Client: The target is a ubiquitin-like domain-containing protein from Lymnaeoidea, possibly just one domain of it, and the binder is a nanobody.

Target sequence: MMSGDAVRYCRIEFHCQINQRTISLHQADCGTLTRIMNLKKDLENVFGLPPDQQEWYIREIQLHNEQNLQYYGIKDNSGNRNPFKIFVKNR

Starting nanobody: QVQLQESGGGLVQPGGSLRLSCAASGSISDINFLGWYRQPPGKQREWVATIVNVGREHYADSVKGRFAISRDNAKNTVYLQMNDLKPEDTAVYYCNAFDNNVDSWGQGTQVTVSS

Backbone model:
Amino acid sequence: MMSGDAVRYCRIEFHCQINQRTISLHQADCGTLTRIMNLKKDLENVFGLPPDQQEWYIREIQLHNEQNLQYYGIKDNSGNRNPFKIFVKNR
Amino acid sequence: QVQLQESGGGLVQPGGSLRLSCAASGSISDINFLGWYRQPPGKQREWVATIVNVGREHYADSVKGRFAISRDNAKNTVYLQMNDLKPEDTAVYYCNAFDNNVDSWGQGTQVTVSS
Repeated sequence: MMSGDAVRYCRIEFHCQINQRTISLHQADCGTLTRIMNLKKDLENVFGLPPDQQEWYIREIQLHNEQNLQYYGIKDNSGNRNPFKIFVKNR
Repeated sequence: QVQLQESGGGLVQPGGSLRLSCAASGSISDINFLGWYRQPPGKQREWVATIVNVGREHYADSVKGRFAISRDNAKNTVYLQMNDLKPEDTAVYYCNAFDNNVDSWGQGTQVTVSS
């Protein structure tokens, strides 16, 4: 619809890890109000992991499926900000 | 880059309490992550607690139920209330601001828990 910029997106750099070692990187624009479970579903093929085996972290904070990125303070996609890093660990 | 200064450290007996303060040189209301880290003697710096810009609090397992992080945006200050202190809580405690993938650190304040 013509409401324009109602949906907010954030550039995320995903670090897929095995045994605390980053094995791959992936960047995507993620809706900041999208439920994290839905983001995990969208990225299942990228990580080769079903959502229930994806544990997401920003720094030391684990992201829970029923929340969104804004809940964790990730709401700014403006300007020249560097992508936020999310670490994806196999459960 | 915000400048941070901790205070409130000291010597305390096991089971005691301390409140740490971290004064910021500017507004903290929009900083993504404000937090506390600590460095025990001879060990690497470890995470203690984070308060995100929307007010949610997160804690390391070793301090859950004993420590409480808070912020006062009007005073540009972050606090760490430490209760039921144990000898293993002995460390230099550092205030941290993380915004736009850049860390700012305070100078640290010593907390010693000893009988």

What does the site look like?

Consultant: It is mostly loops, including target I58, R59, E60, I61, G73, K75, R81, N82 and P83. Q70, Y71 and Y72 are helical, and F84 and K85 lie in a strand. Numbering is sequential along each chain, with no antibody scheme. All structures and effects on binding here are computed estimates, not measurements.

Client: Each round alters the template, the best nanobody so far. Will the target be bound less tightly after N96R, in CDR3?

Consultant: Yes, far less tightly, by prediction. Binder N96 hydrogen-bonds to target R59, whereas the arginine variant cannot be placed reliably. A long, positive side chain facing another arginine may cause crowding and repulsion. The starting design remains the template.

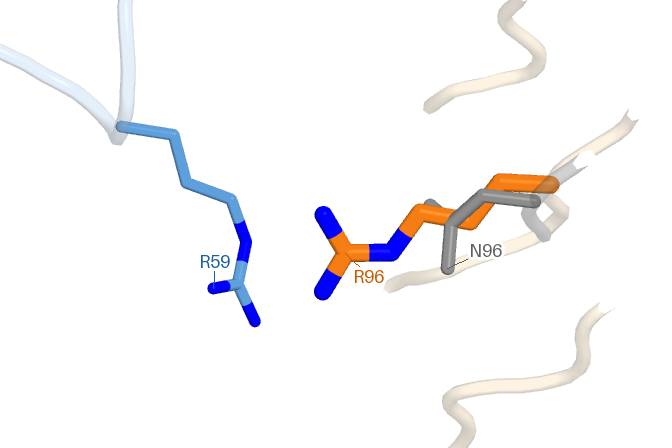
N96R beside target R59, with the old side chain gray, the new one orange and the target's residues blue. Throughout, dashed lines are the polar contacts of just the one model drawn; the text counts only contacts that most of the models share.

Client: True or false: N101T, also in CDR3, would boost affinity.

Consultant: False; predicted affinity stays about level, and N101 stays. Its hydrogen bond to the backbone of target P83 gives way to a glancing contact between threonine and target N82. Binder D99 loses its salt bridge with target R81, while binder N100 gains contact with target F84, which may partly compensate.

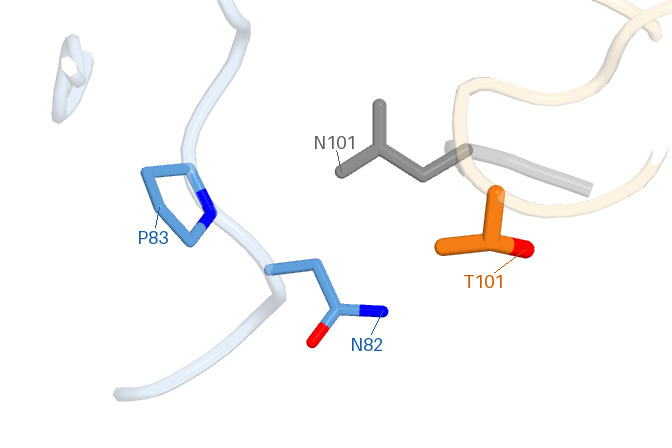
N101T beside target N82 and P83.

Client: Up, down or flat: how does T50P, in CDR2, affect binding?

Consultant: Down, in the prediction, so T50 remains. Both side chains rest against target I61, but other contacts disappear: binder N53's hydrogen bond to the target G73 backbone, binder H58's contact with target Y72, and binder D99's salt bridge with target R81. Proline restricts the backbone and may shift its neighbours.

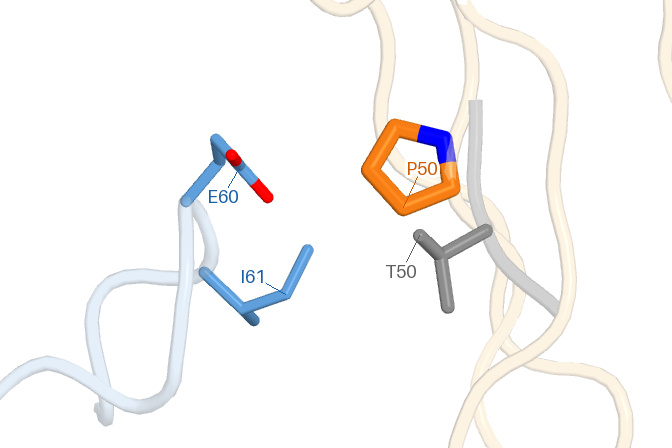
T50P near target E60 and I61.

Client: Is the CDR2 variant R56Y a stronger binder than the template?

Consultant: No, it is predicted to be roughly equivalent and is not kept. Tyrosine lies against target Y71 as arginine does, and an added contact between binder framework residue W47 and target I61 brings no clear benefit. A positive charge seems unnecessary here.

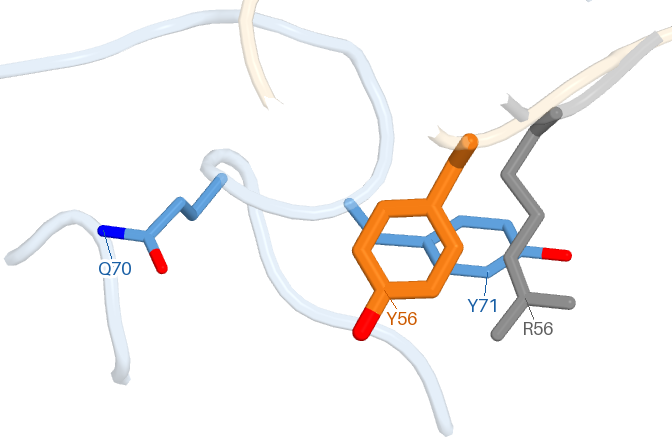
R56Y alongside target Q70 and Y71.

Client: What is the expected binding outcome of F98Y, in CDR3?

Consultant: Probably improved binding, and this becomes the template. Both rings lie against target R59, and the contacts are otherwise unchanged, so they do not explain the gain. Aromatic faces pair well with arginine's flat, charged end, and the added hydroxyl may suit these polar surroundings.

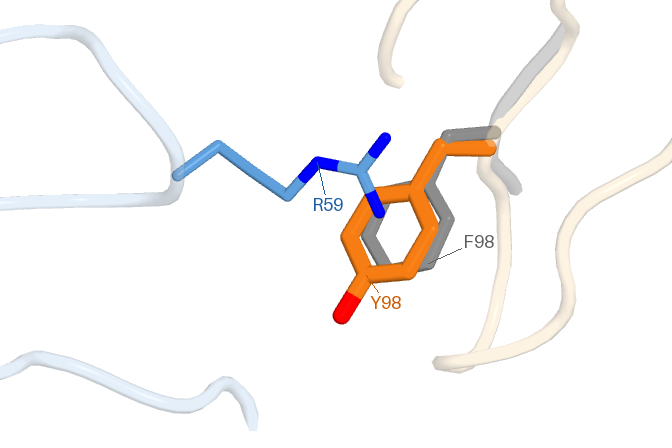
F98Y next to target R59.

Client: Will the target be bound less tightly after Y98P?

Consultant: Yes, much less tightly, as modelled, so Y98 stays. Proline still meets target R59, but binder V52 loses contact with target G73, and binder N101 loses its hydrogen bond to the target P83 backbone. Proline offers no aromatic face and probably bends CDR3 unfavorably.

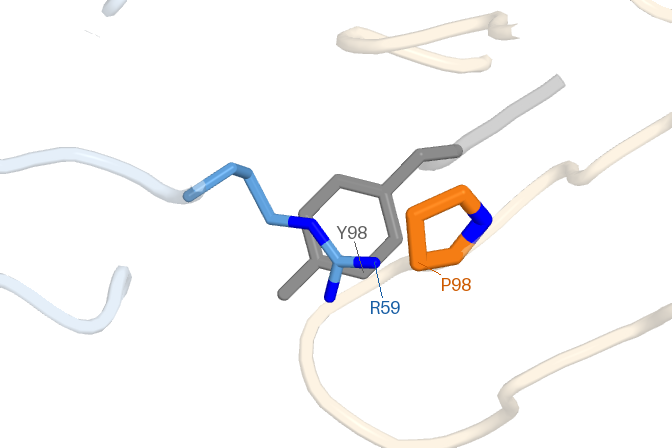
Y98P next to target R59.

Client: True or false: V52W, in CDR2, would raise affinity.

Consultant: False; predicted affinity falls sharply, and valine is retained. Binder V52 fits against target Y72 and G73, while tryptophan meets target I61 and Y72. Binder F33 then loses target I61, and binder H58 loses target Y72. The large ring appears to displace its own neighbours from the surface.

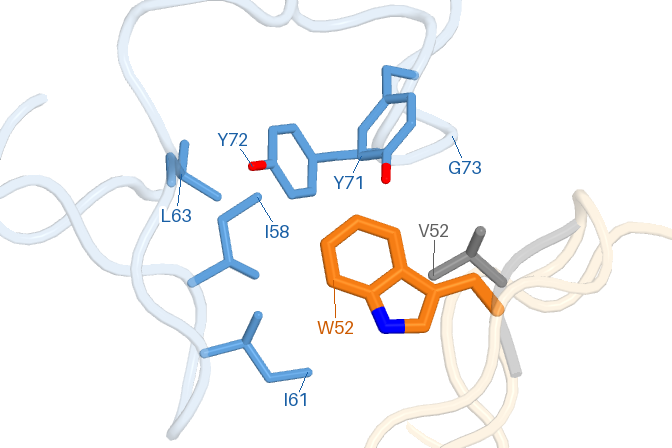
V52W among target I58, I61, L63, Y71, Y72 and G73.

Client: Up, down or flat: what does Y98G do to binding?

Consultant: Down, by prediction, so the template stands. Glycine only grazes target R59, where tyrosine lays a ring. Two hydrogen bonds go as well, from binder Y37 to target R59 and from binder N101 to the target P83 backbone, although binder N100 gains contact with target F84. Removing the ring probably leaves the arginine less supported and the loop looser.

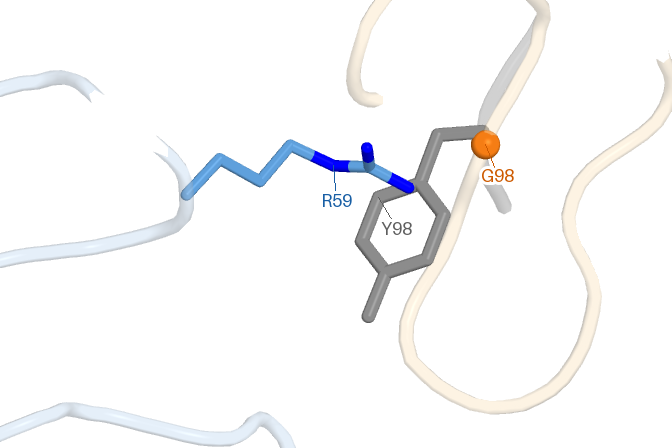
Y98G next to target R59.

Client: Is the N96V variant a stronger binder than the template?

Consultant: No, it is predicted to be far weaker, and N96 is kept. Valine cannot make asparagine's hydrogen bond to target R59 and finds no lasting contact with the target. With arginine also faring badly, this position seems to suit a compact, neutral, polar side chain.

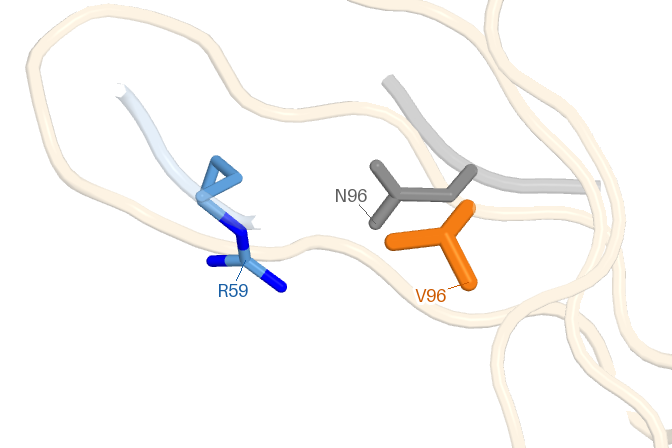
N96V near target R59.

Client: What outcome is expected from N100D, in CDR3?

Consultant: Probably unchanged binding, so it is not adopted. Binder N100 rests against target N82. Aspartate hydrogen-bonds to that residue's backbone and touches target R81, while the backbone of binder D30 gains a hydrogen bond to target K75. The cost of drawing a charged group out of water may cancel these additions.

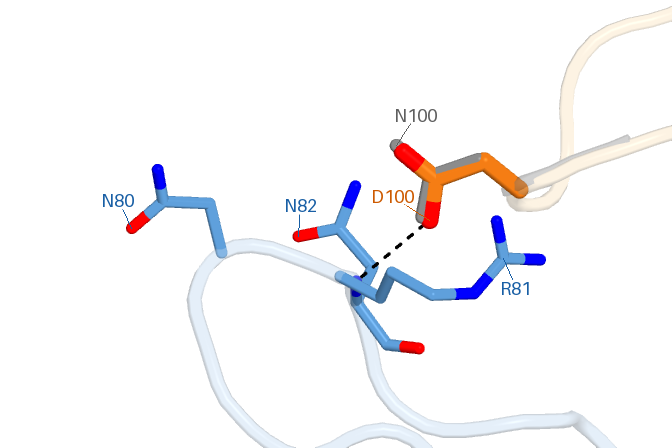
N100D beside target N80, R81 and N82.

Client: Will the target be held less tightly after N101G?

Consultant: Yes, the predicted loss is large, and N101 remains. In this template it hydrogen-bonds to the target P83 backbone and leans on target K85. Glycine merely brushes target N82, P83 and F84, and binder V52 loses target G73. Threonine gives up the same hydrogen bond without evident cost, so the likelier trouble is glycine's flexibility or its lack of a side chain.

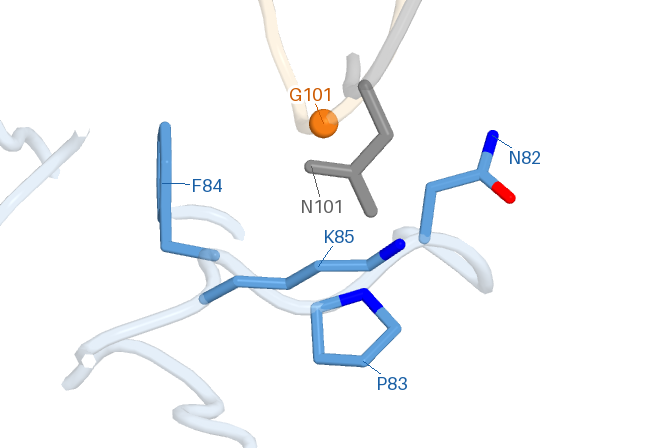
N101G beside target N82, P83, F84 and K85.

Client: True or false: N32D, in CDR1, would boost affinity.

Consultant: True, predicted affinity goes up, and D32 joins Y98 in the template. Asparagine's hydrogen bond to the target G73 backbone is exchanged for a salt bridge with target R81, while contact with target F84 persists. Binder F33 loses target I61, but adding a complementary charge at almost the same size apparently outweighs that.

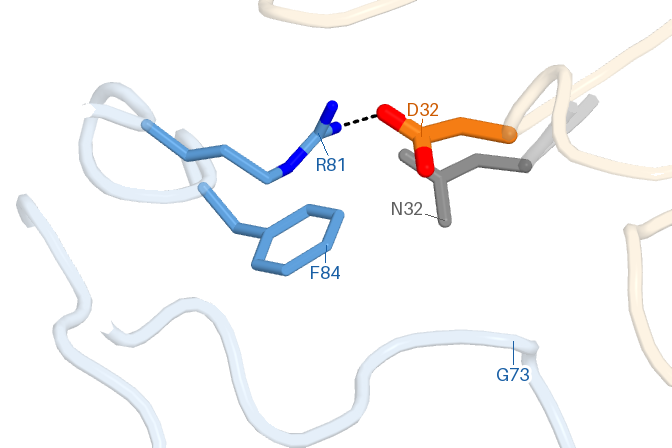
N32D among target G73, R81 and F84.

Client: Up, down or flat: how does D32I affect binding?

Consultant: Down, as computed, so D32 stays. Isoleucine touches target G73 and F84 but cannot form the salt bridge with target R81. Binder F33 gains target I61 and I74, while binder W47 loses target I61 and binder V52 loses target G73. The rearranged nonpolar contacts seem a poor replacement for the charge pair.

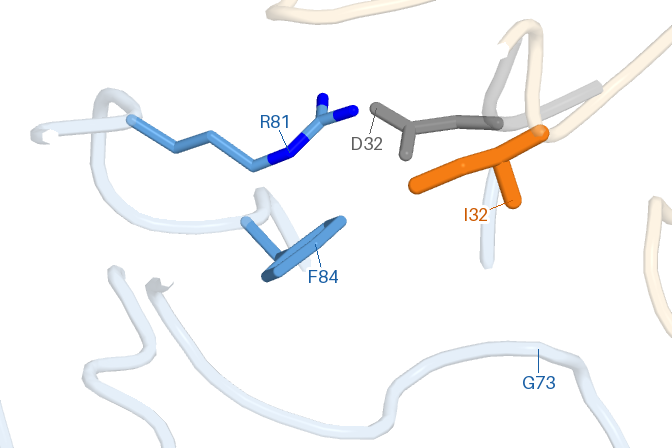
D32I among target G73, R81 and F84.

Client: Does the CDR1 variant F33V bind more strongly than the template?

Consultant: No, far more weakly, by prediction, and F33 is retained. Phenylalanine reaches target I58, whereas valine makes no consistent target contact, and binder W47 also loses target I61. Valine is hydrophobic too, but probably too short to fill this space.

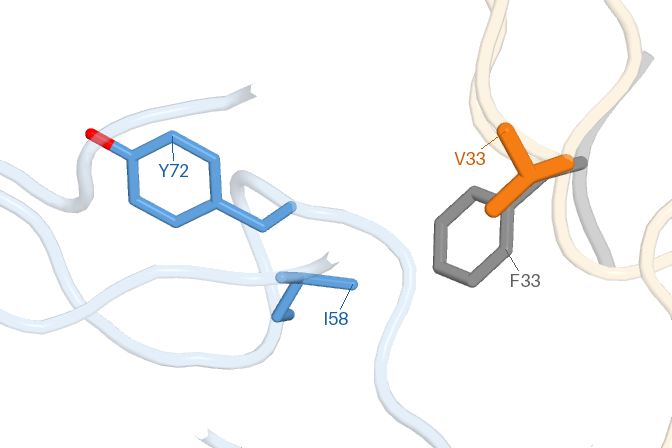
F33V near target I58 and Y72.

Client: What is the expected outcome of N53G, in CDR2?

Consultant: Probably unchanged binding, and the template stays as it is. By this round binder N53 only skims target K75, and glycine has no stable contact at all. There seems to be little to lose by removing this side chain.

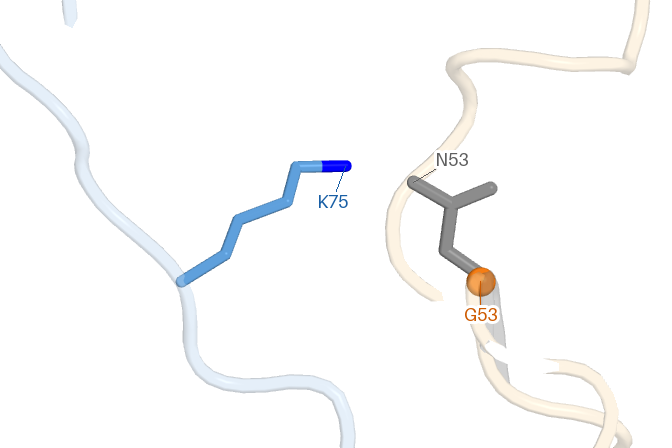
N53G near target K75.

Client: Will the target be bound less tightly after H58F, in CDR2?

Consultant: No, more tightly, according to the prediction, and F58 enters the template. Histidine sits against target I61 and Y72; phenylalanine keeps both and adds target Y71. A somewhat larger, less polar ring plausibly makes a better match for this patch of isoleucine and tyrosines.

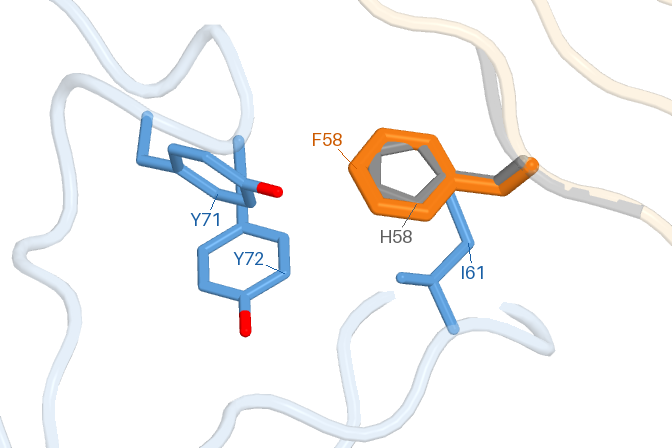
H58F beside target I61, Y71 and Y72.

Client: True or false: Y98H would increase affinity.

Consultant: False; modelled affinity stays about level, so Y98 carries on. Histidine preserves the contact with target R59 and adds a hydrogen bond to it, while binder F33 gains target F84. Taken with the other substitutions here, this suggests a preference for a flat ring bearing a polar group.

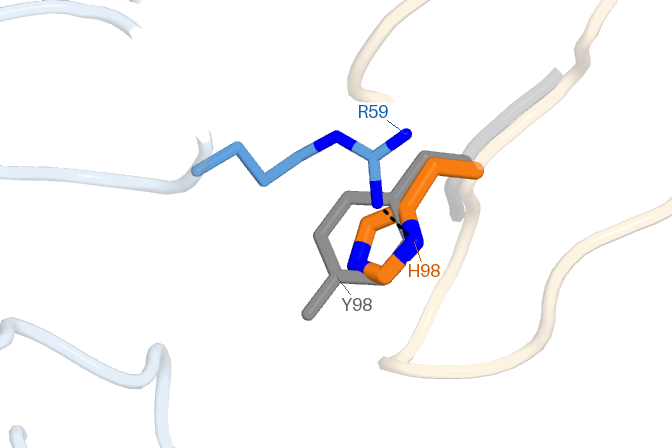
Y98H next to target R59.

Client: Is the F58V variant a stronger binder than the template?

Consultant: No, it is predicted to be weaker, and F58 stays. Valine keeps target I61 but loses target Y71 and Y72, and binder W47 also slips off target I61. Hydrophobicity alone seems insufficient without the reach of a ring.

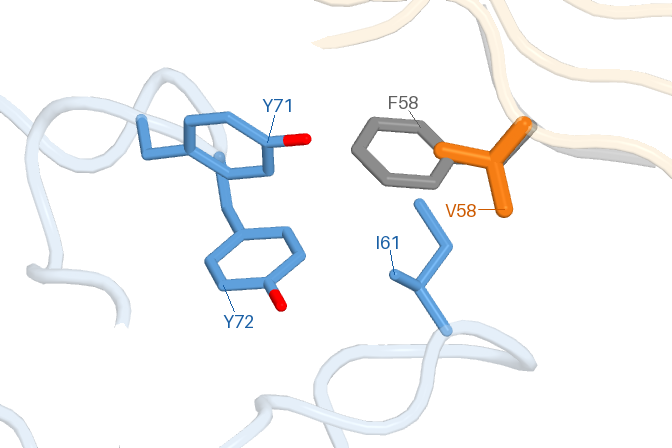
F58V beside target I61, Y71 and Y72.

Client: What binding outcome is expected from F33L?

Consultant: Probably little change, so F33 remains. Leucine touches target R59 in place of target I58, and its extra length over valine may be what keeps it engaged. Binder N96 loses its hydrogen bond to target R59 without a clear penalty, so that bond alone may not explain why position 96 is so sensitive.

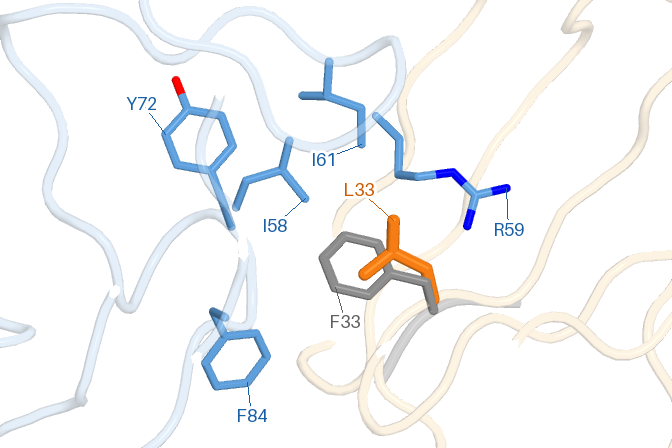
F33L among target I58, R59, I61, Y72 and F84.

Client: Which design comes out best overall?

Consultant: The one carrying N32D, H58F and F98Y. It is predicted to bind far better than the starting nanobody, and its interface is modelled with confidence.

Final sequence: QVQLQESGGGLVQPGGSLRLSCAASGSISDIDFLGWYRQPPGKQREWVATIVNVGREFYADSVKGRFAISRDNAKNTVYLQMNDLKPEDTAVYYCNAYDNNVDSWGQGTQVTVSS

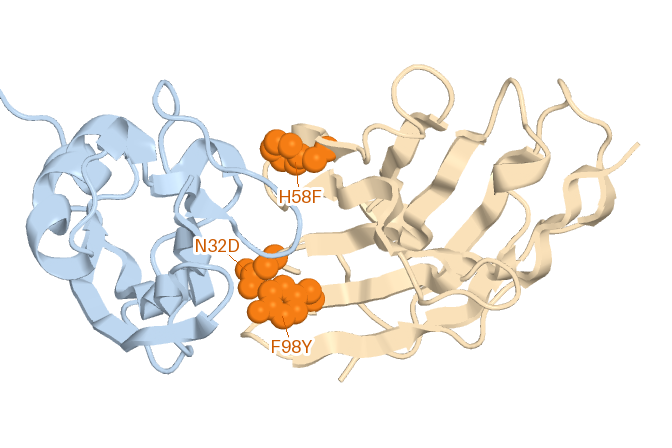
The whole final complex, with the target pale blue, the binder pale orange and the side chains changed by N32D, H58F and F98Y as orange spheres.

Client: So what does this target want from a binder?

Consultant: The predictions favor polar and acidic partners for two target arginines, along with well-fitted cover for a hydrophobic patch. Around target R59, they favor asparagine at binder position 96 and a polar ring, tyrosine or histidine, at 98. Binder Y37 adds a hydrogen bond and binder D103 a salt bridge, though neither is tested by substitution. For target R81, they favor aspartate at binder position 32, alongside the salt bridge from binder D99.

Across target I58, I61, Y71 and Y72, size appears to matter. The favored binder residues are phenylalanine at 58, phenylalanine or leucine at 33, and a small valine at 52. Near target P83, binder position 101 accepts asparagine or threonine, while binder positions 53, 56 and 100 each tolerate the one alternative tried.

In the binder, the predictions argue against proline at 50 or 98, glycine at 98 or 101, arginine or valine at 96, isoleucine at 32, tryptophan at 52, and shortening 33 or 58 to valine.